Interviewer: The target is HapK, a REDY-like protein from Sphingomonadaceae, and one arginine catches the eye: it sits on a helix with another arginine about a turn away on either side. Here is the target: MARFHIVFNTAAKPGRGEEYSEWCRVQHFPDIMRVPGLVSAKRFKVMGKGGEDQDRFVAILEVECDDPRDVMREIGRRNGTPEMPGSDCYDPASVTVTFTELEGEWNAAA
The binder is an antibody Fv, with heavy and light variable domains: VH: EVQLVESGGGLVQPGGSLRLSCAASGYTFRDYDTNWVRQAPGKGLEWMGWIANAFGIKIYADSVKGRFTFSLDTSKSTAYLQMNSLRAEDTAVYYCAREASGSLLDYWGQGTLVTVSS VL: DIQMTQSPSSLSASVGDRVTITCKASQNVHNFLAWYQQKPGKAPKALIYSNDKLESGVPYRFSGSGSGTDFTLTISSLQPEDFATYYCQQSSVTSDTFGQGTKVEIK

This is the structural model for those sequences.
């Protein structure tokens, strides 16, 4: 078992950024957190003035597992099922993924 | 019965293009991932890339990035490999393989031969 | 990019021998290590995943061990059907790499 991040970069369909964020908050991320191996999730809105950056988001999923591709595959298996209802508010073609492993961690003094 | 069948191989000139297909059956396609692996005559296995079947997300090996494109038709349980700007060193048997737990390539197709020669 | 180096490149052994094949990674690959068997003219067949887990239907004479950068495939008692080339593969989340292969020949 080791610690990894699965980092998604996605975009909402034009004009649907608030809908995408609400669906993530109420439905999608709660469902993701039930997937075995999930430790935490953080979702970020990309700061920008429009264009390609408009309604673009980064999700950082912290996982503890033997293989983070197994966790991503399980999310995919559940997505669009009653366990994890889908939505058409985001652009599937916009989705990219990066897998990272923890190399170091530094915390400010308490 | 899990089965993968590659097709579309053949002889092509340098600089040419070719599209390979990988028809999958006997399993729920979106529950697994797909990898492409090639093997030049008399040589070892070379990983070419990975597709997350459920998402359509792709990662390419550096050796083929920019020249090769993966795609899926999930309604036909089929993966595709579009090869452009082919070179002699791309001559190989091309396999598709199903990725299961632990990133294991547990089922492979029979392979399809691509020969790039002038 | 992670290099996978197998040793030996080839070996000859008799039926019943214990055979050991090693695989060394240029970086820590944790337990993301699989072993494959390939016979001439055939697609590879999965043997071991996650370093030491035996794939279903694979005989118990095959075992994997090691960790991090150094991995071993062991065939405890070589059988005539074990005549093949063996490949290790790392499956790190940024790239996958096969070792160059080890050809096992029967004397």
């Amino acid at each position: 078992m080791a610690r990894f991040h699965i980092v998604f970069n996605t975009a909402a369909k034009p004009g649907r950024g608030e809908e995408y964020s609400e669906w993530c908050r109420v439905q999608h991320f709660p469902d993701i957190m039930r997937v075995p191996g999930l430790v935490s999730a953080k979702r970020f809105k990309v700061m920008g003035k429009g264009g390609e950056d408009q309604d673009r988001f980064v999700a950082i999923l912290e996982v503890e597992c033997d293989d983070p591709r197994d966790v991503m595959r399980e999310i995919g298996r559940r997505n669009g099922t009653p366990e994890m209802p889908g939505s058409d508010c985001y652009d599937p073609a916009s989705v990219t993924v990066t897998f990272t492993e923890l190399e170091g961690e530094w915390n400010a003094a308490a | 019965e899990v089965q993968l069948v590659e097709s579309g191989g053949g002889l092509v000139q340098p600089g040419g293009s070719l599209r390979l297909s990988c028809a999958a059956s006997g399993y729920t396609f979106r529950d697994y991932d797909t990898n492409w692996v090639r093997q030049a005559p008399g040589k070892g296995l070379e990983w070419m890339g990975w597709i997350a079947n459920a998402f359509g997300i792709k990662i390419y090996a550096d050796s083929v990035k920019g020249r090769f494109t993966f795609s899926l038709d999930t309604s036909k349980s089929t993966a595709y490999l579009q090869m452009n700007s082919l070179r002699a060193e791309d001559t190989a048997v091309y396999y598709c393989a199903r990725e299961a737990s632990g990133s294991l390539l547990d089922y492979w197709g029979q392979g399809t031969l691509v020969t790039v020669s002038s | 990019d992670i290099q996978m180096t197998q040793s030996p490149s080839s070996l000859s052994a008799s039926v019943g021998d214990r055979v050991t094949i090693t695989c060394k990674a240029s970086q820590n690959v944790h337990n993301f290590l699989a072993w494959y068997q390939q016979k001439p003219g055939k697609a590879p067949k999965a043997l071991i995943y996650s370093n030491d887990k035996l794939e279903s239907g694979v005989p118990y004479r095959f075992s994997g061990s090691g960790s991090g950068t150094d991995f071993t495939l062991t065939i405890s008692s070589l059988q005539p059907e074990d005549f093949a080339t063996y490949y290790c593969q790392q499956s790190s989340v940024t790239s996958d790499t096969f070792g160059q292969g080890t050809k096992v020949e029967i004397k």
How does it meet that arginine?

Designer: That residue is the target's Arg73, flanked by Arg69 and Arg77. H:Asp33 and H:Glu99 both form salt bridges with Arg73; H:Glu99 also reaches Arg69, as does L:Asp96. Beside this charged ridge, H:Trp50 packs on the target's Met72, Val97 and Phe99. I number each chain sequentially, with H: and L: marking the binder's. The structures are models, the effects on binding are estimates from them, and no experiment has tested either.

Interviewer: Take H:Y32V/H:D33E/H:A52L. What do the old residues do?

Designer: H:Asp33, in CDR-H1, packs on Arg73 as well as pairing with it. H:Tyr32 and H:Ala52, in CDR-H1 and CDR-H2, only graze Arg73 and Met72. The variant is a poorer predicted binder, so the parent sequence stays. H:Glu33 keeps the salt bridge but loses the packing, while H:Val32 now packs on Arg73 and H:Leu52 on Met72. Perhaps the longer acid fits less snugly, but three swaps share the result.

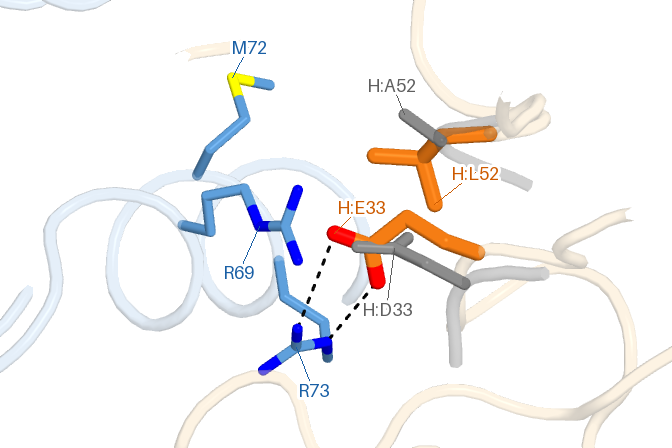
H:D33E and H:A52L beside the target's Arg69, Met72 and Arg73, with old side chains in gray, new ones in orange and target residues in blue. Each close-up shows one of several predicted models, with close polar atoms joined by dashes; the text follows the consensus of the predictions, so the two can differ.

Interviewer: And H:D31Y/H:D33E/L:F32Y?

Designer: H:Asp31 packs on the target's Arg77, and L:Phe32, in CDR-L1, covers Phe4, Asp66, Asp67 and Pro68. Computed binding goes down sharply, and nothing carries forward. The model finds no dependable placement for this variant, so there are no new contacts to read. Tyrosine's added hydroxyl may sit poorly where L:Phe32 meets Phe4 and Pro68, though the other swaps could be responsible.

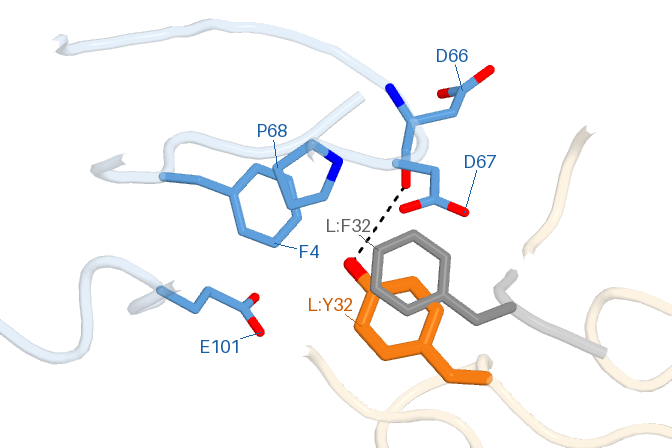
L:F32Y beside the target's Phe4, Asp66, Asp67, Pro68 and Glu101.

Interviewer: What about H:R30K/L:V93N?

Designer: The side chain of H:Arg30, in CDR-H1, hydrogen-bonds to the target's backbone at Gly76, Arg77 and Asn79. L:Val93, in CDR-L3, packs on Pro68 and Phe99. This variant ranks level with the parent sequence, which is kept. H:Lys30 makes the same backbone hydrogen bonds, probably because it is also long and positively charged. L:Asn93 has no lasting contact, so the valine's packing seems to count for little.

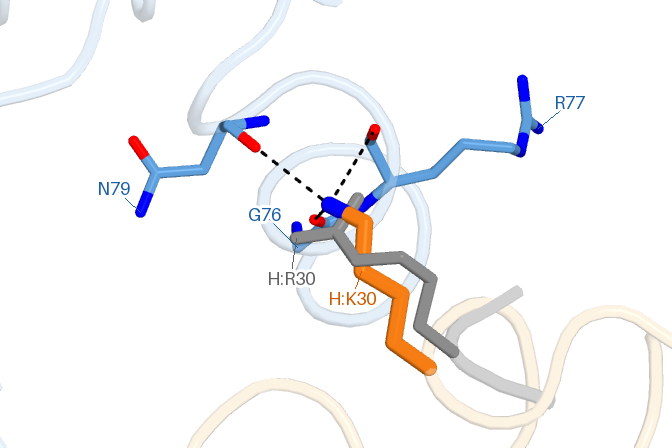
H:R30K beside the target's Gly76, Arg77 and Asn79.

Interviewer: Next, H:D31W/H:E99D/L:S91Q.

Designer: H:Asp31 packs on Arg77, H:Glu99 in CDR-H3 bridges Arg69 and Arg73, and L:Ser91 in CDR-L3 just brushes Arg69. The variant is expected to be a far weaker binder, and the parent sequence remains. Again the model gives no trustworthy placement. Aspartate is shorter than glutamate and may not span both arginines, but the bulky H:Trp31 arrives at the same time, so the cause stays open.

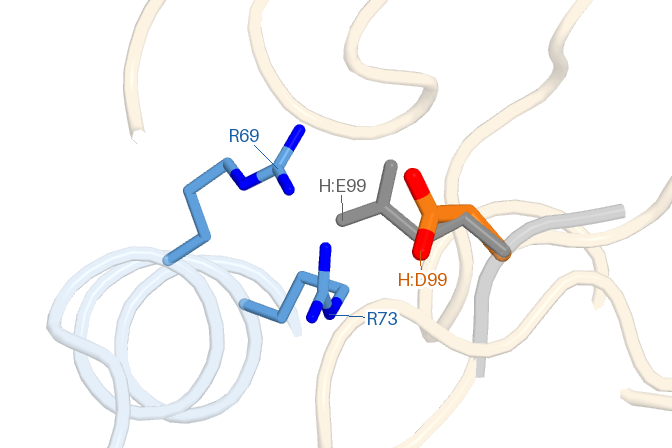
H:E99D beside the target's Arg69 and Arg73.

Interviewer: How about H:G102Q/H:S103G/L:F32Y?

Designer: Two neighbors in CDR-H3 change here. H:Gly102 hydrogen-bonds through its backbone to Asp70; H:Ser103 does so to Asp67, and its side chain also hydrogen-bonds to Asp67 and Arg69. L:Phe32 packs as before. The variant ranks far lower in the predictions and is dropped. The whole binder shifts: H:Gln102 now shares a backbone hydrogen bond with Arg77, H:Gly103 hardly meets Arg77, and L:Tyr32 packs on and hydrogen-bonds to Glu74. Glycine has no side chain to replace the serine's hydrogen bonds, which may contribute.

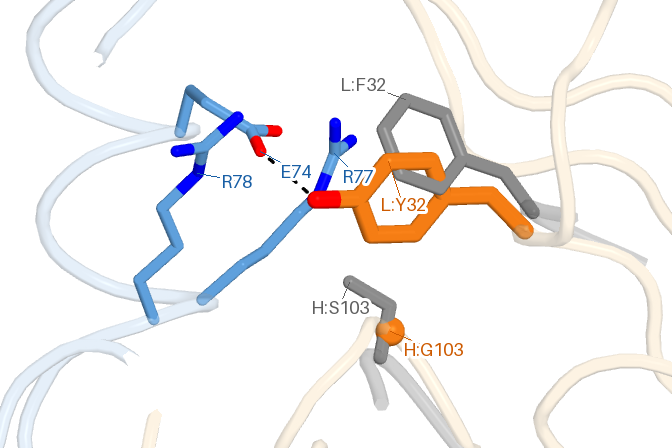
L:F32Y and H:S103G beside the target's Glu74, Arg77 and Arg78, with the old binder laid onto the new pose.

Interviewer: Then H:G102R/L:H30K/L:V93N?

Designer: Besides H:Gly102's backbone bond to Asp70 and L:Val93's packing, this touches L:His30, in CDR-L1, which hydrogen-bonds to the target's Glu101. Computed binding goes down, and the parent sequence holds. Yet new charge pairs do form: H:Arg102 with Asp66, and L:Lys30 with Glu101. L:Asn93 only skims Arg69. The loss of the backbone bond to Asp70 is one possible reason.

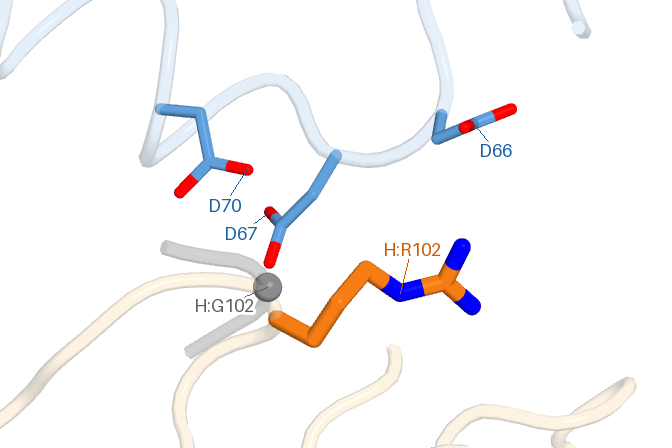
H:G102R beside the target's Asp66, Asp67 and Asp70.

Interviewer: What does H:D33S/H:A100G do?

Designer: It takes away H:Asp33's packing and salt bridge on Arg73, and alters H:Ala100, a CDR-H3 residue that lightly touches Asp70 and Arg73. The variant ranks about even with the parent sequence, which stays. H:Ser33 has only slight contact with Met72 and Arg73, but H:Gly100 gains a backbone hydrogen bond to Arg73 and H:Glu99 now packs there. Those gains may offset the lost charge.

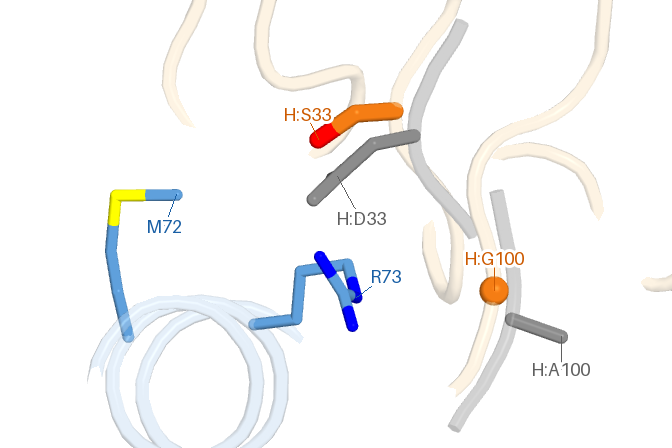
H:A100G and H:D33S beside the target's Met72 and Arg73.

Interviewer: And H:S101I/L:S91I?

Designer: Both serines are at the margins: H:Ser101, in CDR-H3, near Asp70 and Arg73, and L:Ser91 near Arg69. Predicted binding is essentially unchanged, and neither swap is adopted. Both isoleucines keep the same faint contacts, while H:Glu99 gains packing on Arg73. Side chains that touch so little probably have little influence.

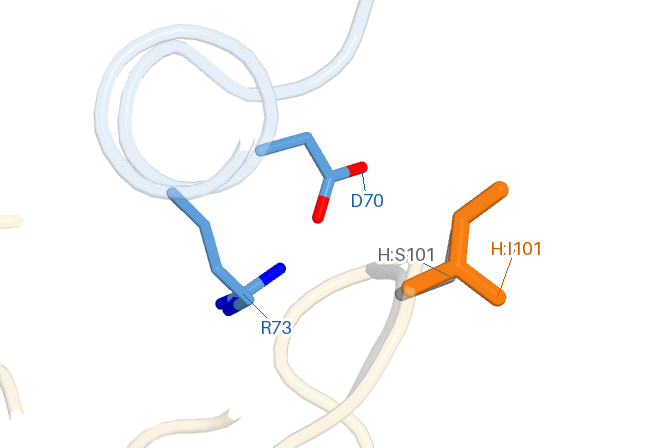
H:S101I beside the target's Asp70 and Arg73.

Interviewer: Now H:R30L/H:A54D.

Designer: H:Arg30 holds the backbone at Gly76, Arg77 and Asn79, and H:Ala54, in CDR-H2, packs on Gly76. This is a much poorer predicted binder, and the parent sequence is unchanged. No reliable placement emerges. Leucine cannot make the arginine's hydrogen bonds, a likely handicap, but H:Asp54 may be equally to blame.

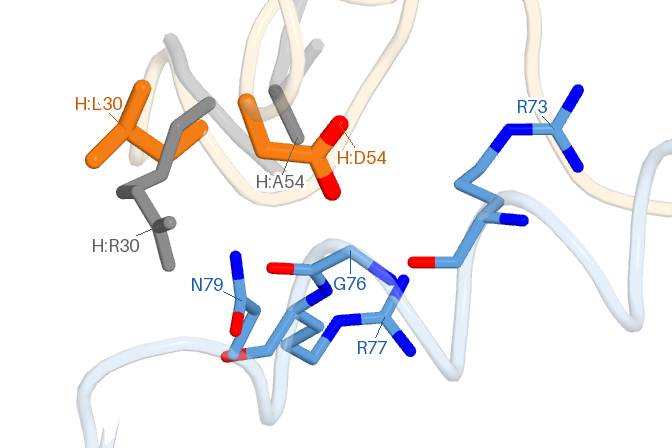
H:A54D and H:R30L beside the target's Arg73, Gly76, Arg77 and Asn79.

Interviewer: What happens with H:A100G/H:G102R?

Designer: H:Ala100 has its light touch on Asp70 and Arg73, and H:Gly102 its backbone bond to Asp70. The variant is expected to bind about as well as the parent sequence, so no change is kept. H:Gly100 forms a backbone hydrogen bond to Arg73. H:Arg102 packs on Asp66 and, this time, retains the backbone bond to Asp70, which may be why the arginine does no visible harm here.

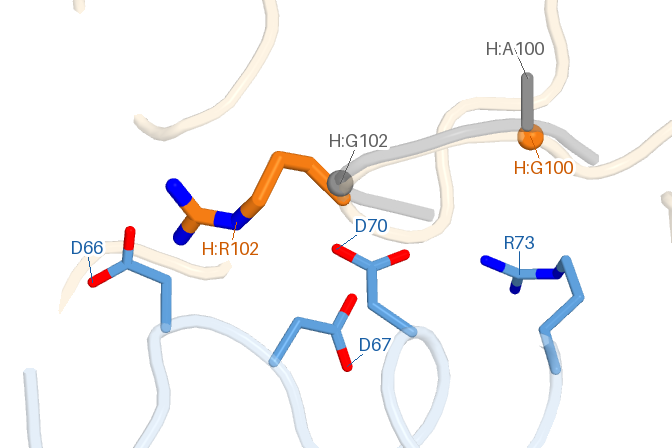
H:G102R and H:A100G beside the target's Asp66, Asp67, Asp70 and Arg73.

Interviewer: Consider H:A54Y/H:G102K/L:V93F.

Designer: The old residues pack on Gly76, hydrogen-bond to Asp70 and pack on Pro68 and Phe99, respectively. Computed binding stays flat, and the parent sequence is retained. H:Tyr54 spreads over Phe8, His28, Met72, Ile75, Gly76 and Asn79, with a hydrogen bond to His28. H:Lys102 packs on Asp66 and keeps the Asp70 bond, while L:Phe93 packs on Phe4 and Glu101. But H:Phe55 leaves Met72 for Thr10, Tyr90 and Val95, H:Asp33 stops packing on Arg73, and H:Arg30 loses its bond at Gly76. Gains and losses seem to cancel.

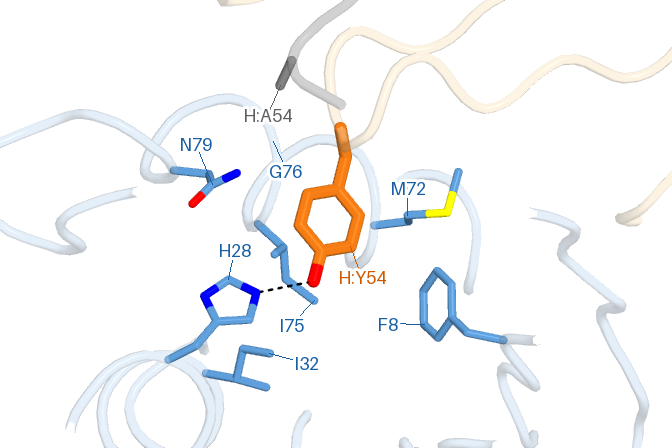
H:A54Y beside the target's Phe8, His28, Ile32, Met72, Ile75, Gly76 and Asn79, with the old binder laid onto the new pose.

Interviewer: And H:D33N/H:S103V?

Designer: This replaces H:Asp33, paired with Arg73, and H:Ser103, hydrogen-bonded to Asp67 and Arg69. The variant ranks far lower by prediction, and the parent sequence stands. The model offers no firm placement. Asparagine lacks the charge for a salt bridge and valine cannot hydrogen-bond through its side chain; either loss could matter, and the pair cannot separate them.

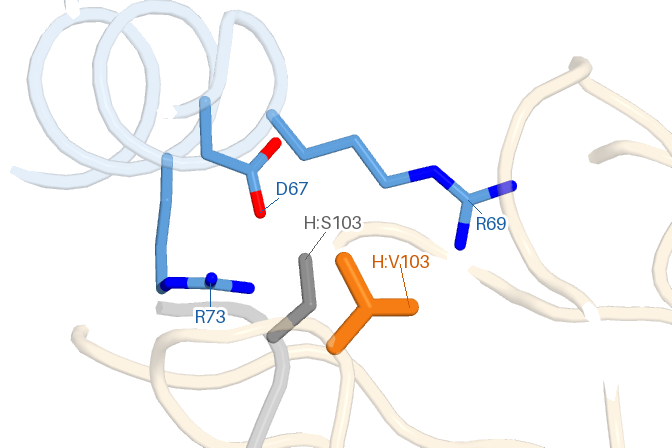
H:S103V beside the target's Asp67, Arg69 and Arg73.

Interviewer: What about L:S92Y/L:V93N?

Designer: L:Ser92, in CDR-L3, barely meets Arg69, while L:Val93 packs on Pro68 and Phe99. This one is a better predicted binder, and both swaps join the parent sequence. L:Tyr92 hydrogen-bonds to Glu101; L:Asn93 has no stable contact. H:Asp33's packing on Arg73 and L:Phe32's on Asp66 are lost. L:V93N made no clear difference alongside H:R30K, so the tyrosine's new bond is the likelier source of the gain.

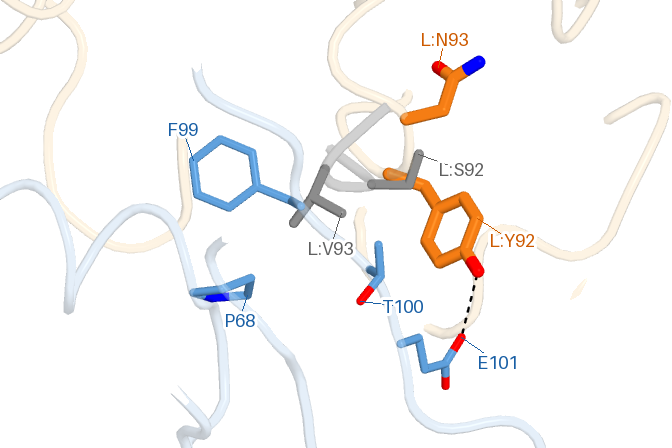
L:V93N and L:S92Y beside the target's Pro68, Phe99, Thr100 and Glu101.

Interviewer: From that new parent sequence, H:R30K/H:S101T/L:H30K?

Designer: H:Arg30 still holds the target's backbone, H:Ser101 still grazes Asp70 and Arg73, and L:His30 packs on and hydrogen-bonds to Glu101. The variant ranks higher in the predictions, and all three swaps are carried forward. H:Lys30 and H:Thr101 repeat the old contacts. L:Lys30 packs on Glu101 and adds a salt bridge, though L:Ser91 loses a backbone hydrogen bond to Arg69. Opposite charges at Glu101 probably help, but no variant tests L:H30K alone, and it also appears in a lower-ranked combination.

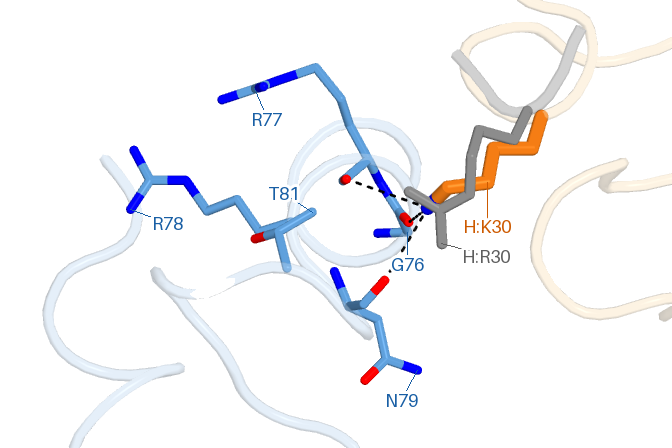
H:R30K beside the target's Gly76, Arg77, Arg78, Asn79 and Thr81.

Interviewer: With those in place, H:F55L/H:G102R/L:T94V?

Designer: H:Phe55, in CDR-H2, packs on Phe8, Met72, Ile75 and Gly76. H:Gly102 has its backbone bond to Asp70, and L:Thr94, in CDR-L3, packs on Arg69 and Phe99. Computed binding barely moves, so the parent sequence remains. H:Leu55 covers only Gly76 and Asn79. H:Arg102 adds a salt bridge with Asp66 while keeping the Asp70 bond, and L:Val94 packs on Val97 and Phe99. Elsewhere, H:Lys30 loses its bond at Gly76 and H:Ala100 its backbone bond to Arg73. The new charge pair may offset some of this.

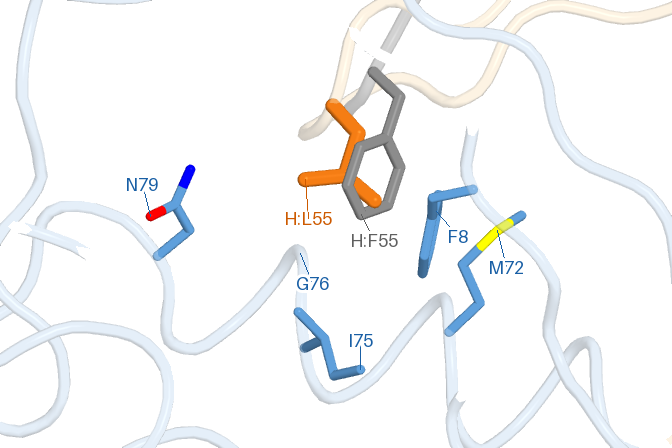
H:F55L beside the target's Phe8, Met72, Ile75, Gly76 and Asn79.

Interviewer: And H:F55L/L:F32I?

Designer: H:Phe55 has that same broad packing, and L:Phe32 packs on Phe4, Asp67 and Pro68. The variant is predicted to be on a par with the parent sequence, and neither swap is kept. H:Leu55 holds Met72 and Gly76, L:Ile32 only Asp67, and H:Glu99 gains packing on Arg73. Both replacements are still hydrophobic, which may be enough.

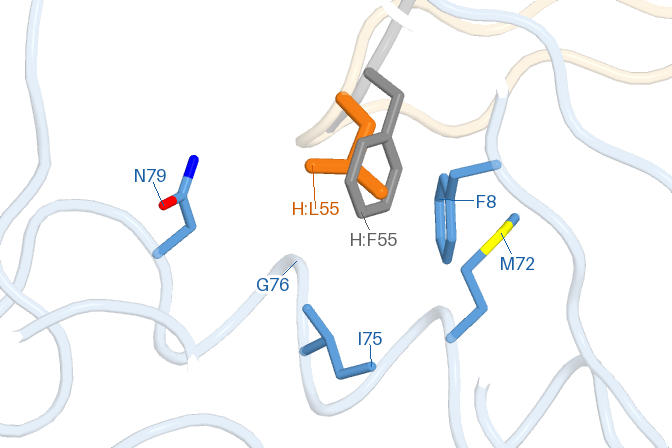
H:F55L beside the target's Phe8, Met72, Ile75, Gly76 and Asn79.

Interviewer: So which sequence is the overall best?

Designer: The parent sequence as it now stands, with H:R30K/H:S101T/L:H30K/L:S92Y/L:V93N relative to the start. It is expected to be a far stronger binder than the starting design: VH: EVQLVESGGGLVQPGGSLRLSCAASGYTFKDYDTNWVRQAPGKGLEWMGWIANAFGIKIYADSVKGRFTFSLDTSKSTAYLQMNSLRAEDTAVYYCAREATGSLLDYWGQGTLVTVSS VL: DIQMTQSPSSLSASVGDRVTITCKASQNVKNFLAWYQQKPGKAPKALIYSNDKLESGVPYRFSGSGSGTDFTLTISSLQPEDFATYYCQQSYNTSDTFGQGTKVEIK

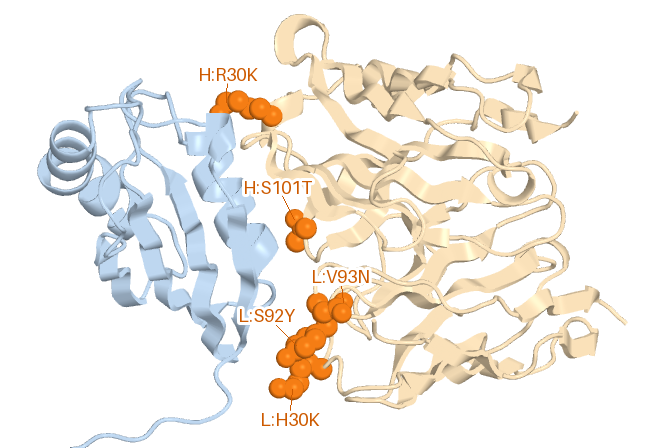
The whole final complex, with the target in pale blue, the binder in pale orange and the side chains that differ from the start as orange spheres.

Interviewer: What does this target want from a binder?

Designer: The predictions favor acids facing the arginine ridge: H:Glu99 and L:Asp96 at Arg69, H:Glu99 and H:Asp33 at Arg73. H:Asp33 is not indispensable, since serine with H:A100G ranks level. At H:30, a long, positively charged side chain suits the exposed backbone near Gly76; arginine and lysine both serve. Glu101 appears to welcome L:Tyr92 and, less certainly, L:Lys30.

Hydrophobic side chains suit H:50, H:55 and H:57, although only H:55 is varied, and leucine does about as well as phenylalanine there. L:32 also seems to prefer a plain hydrophobic residue. H:Ser103 looks worth keeping for its hydrogen bonds. A positive charge at H:102 can reach Asp66 but brings no predicted gain, and L:93 looks permissive.

What to avoid is less certain, because these swaps always come in combinations: tyrosine or tryptophan at H:31, leucine at H:30, aspartate at H:54 or H:99, tyrosine at L:32, and glycine or valine at H:103. Each appears only in variants predicted to bind far more weakly.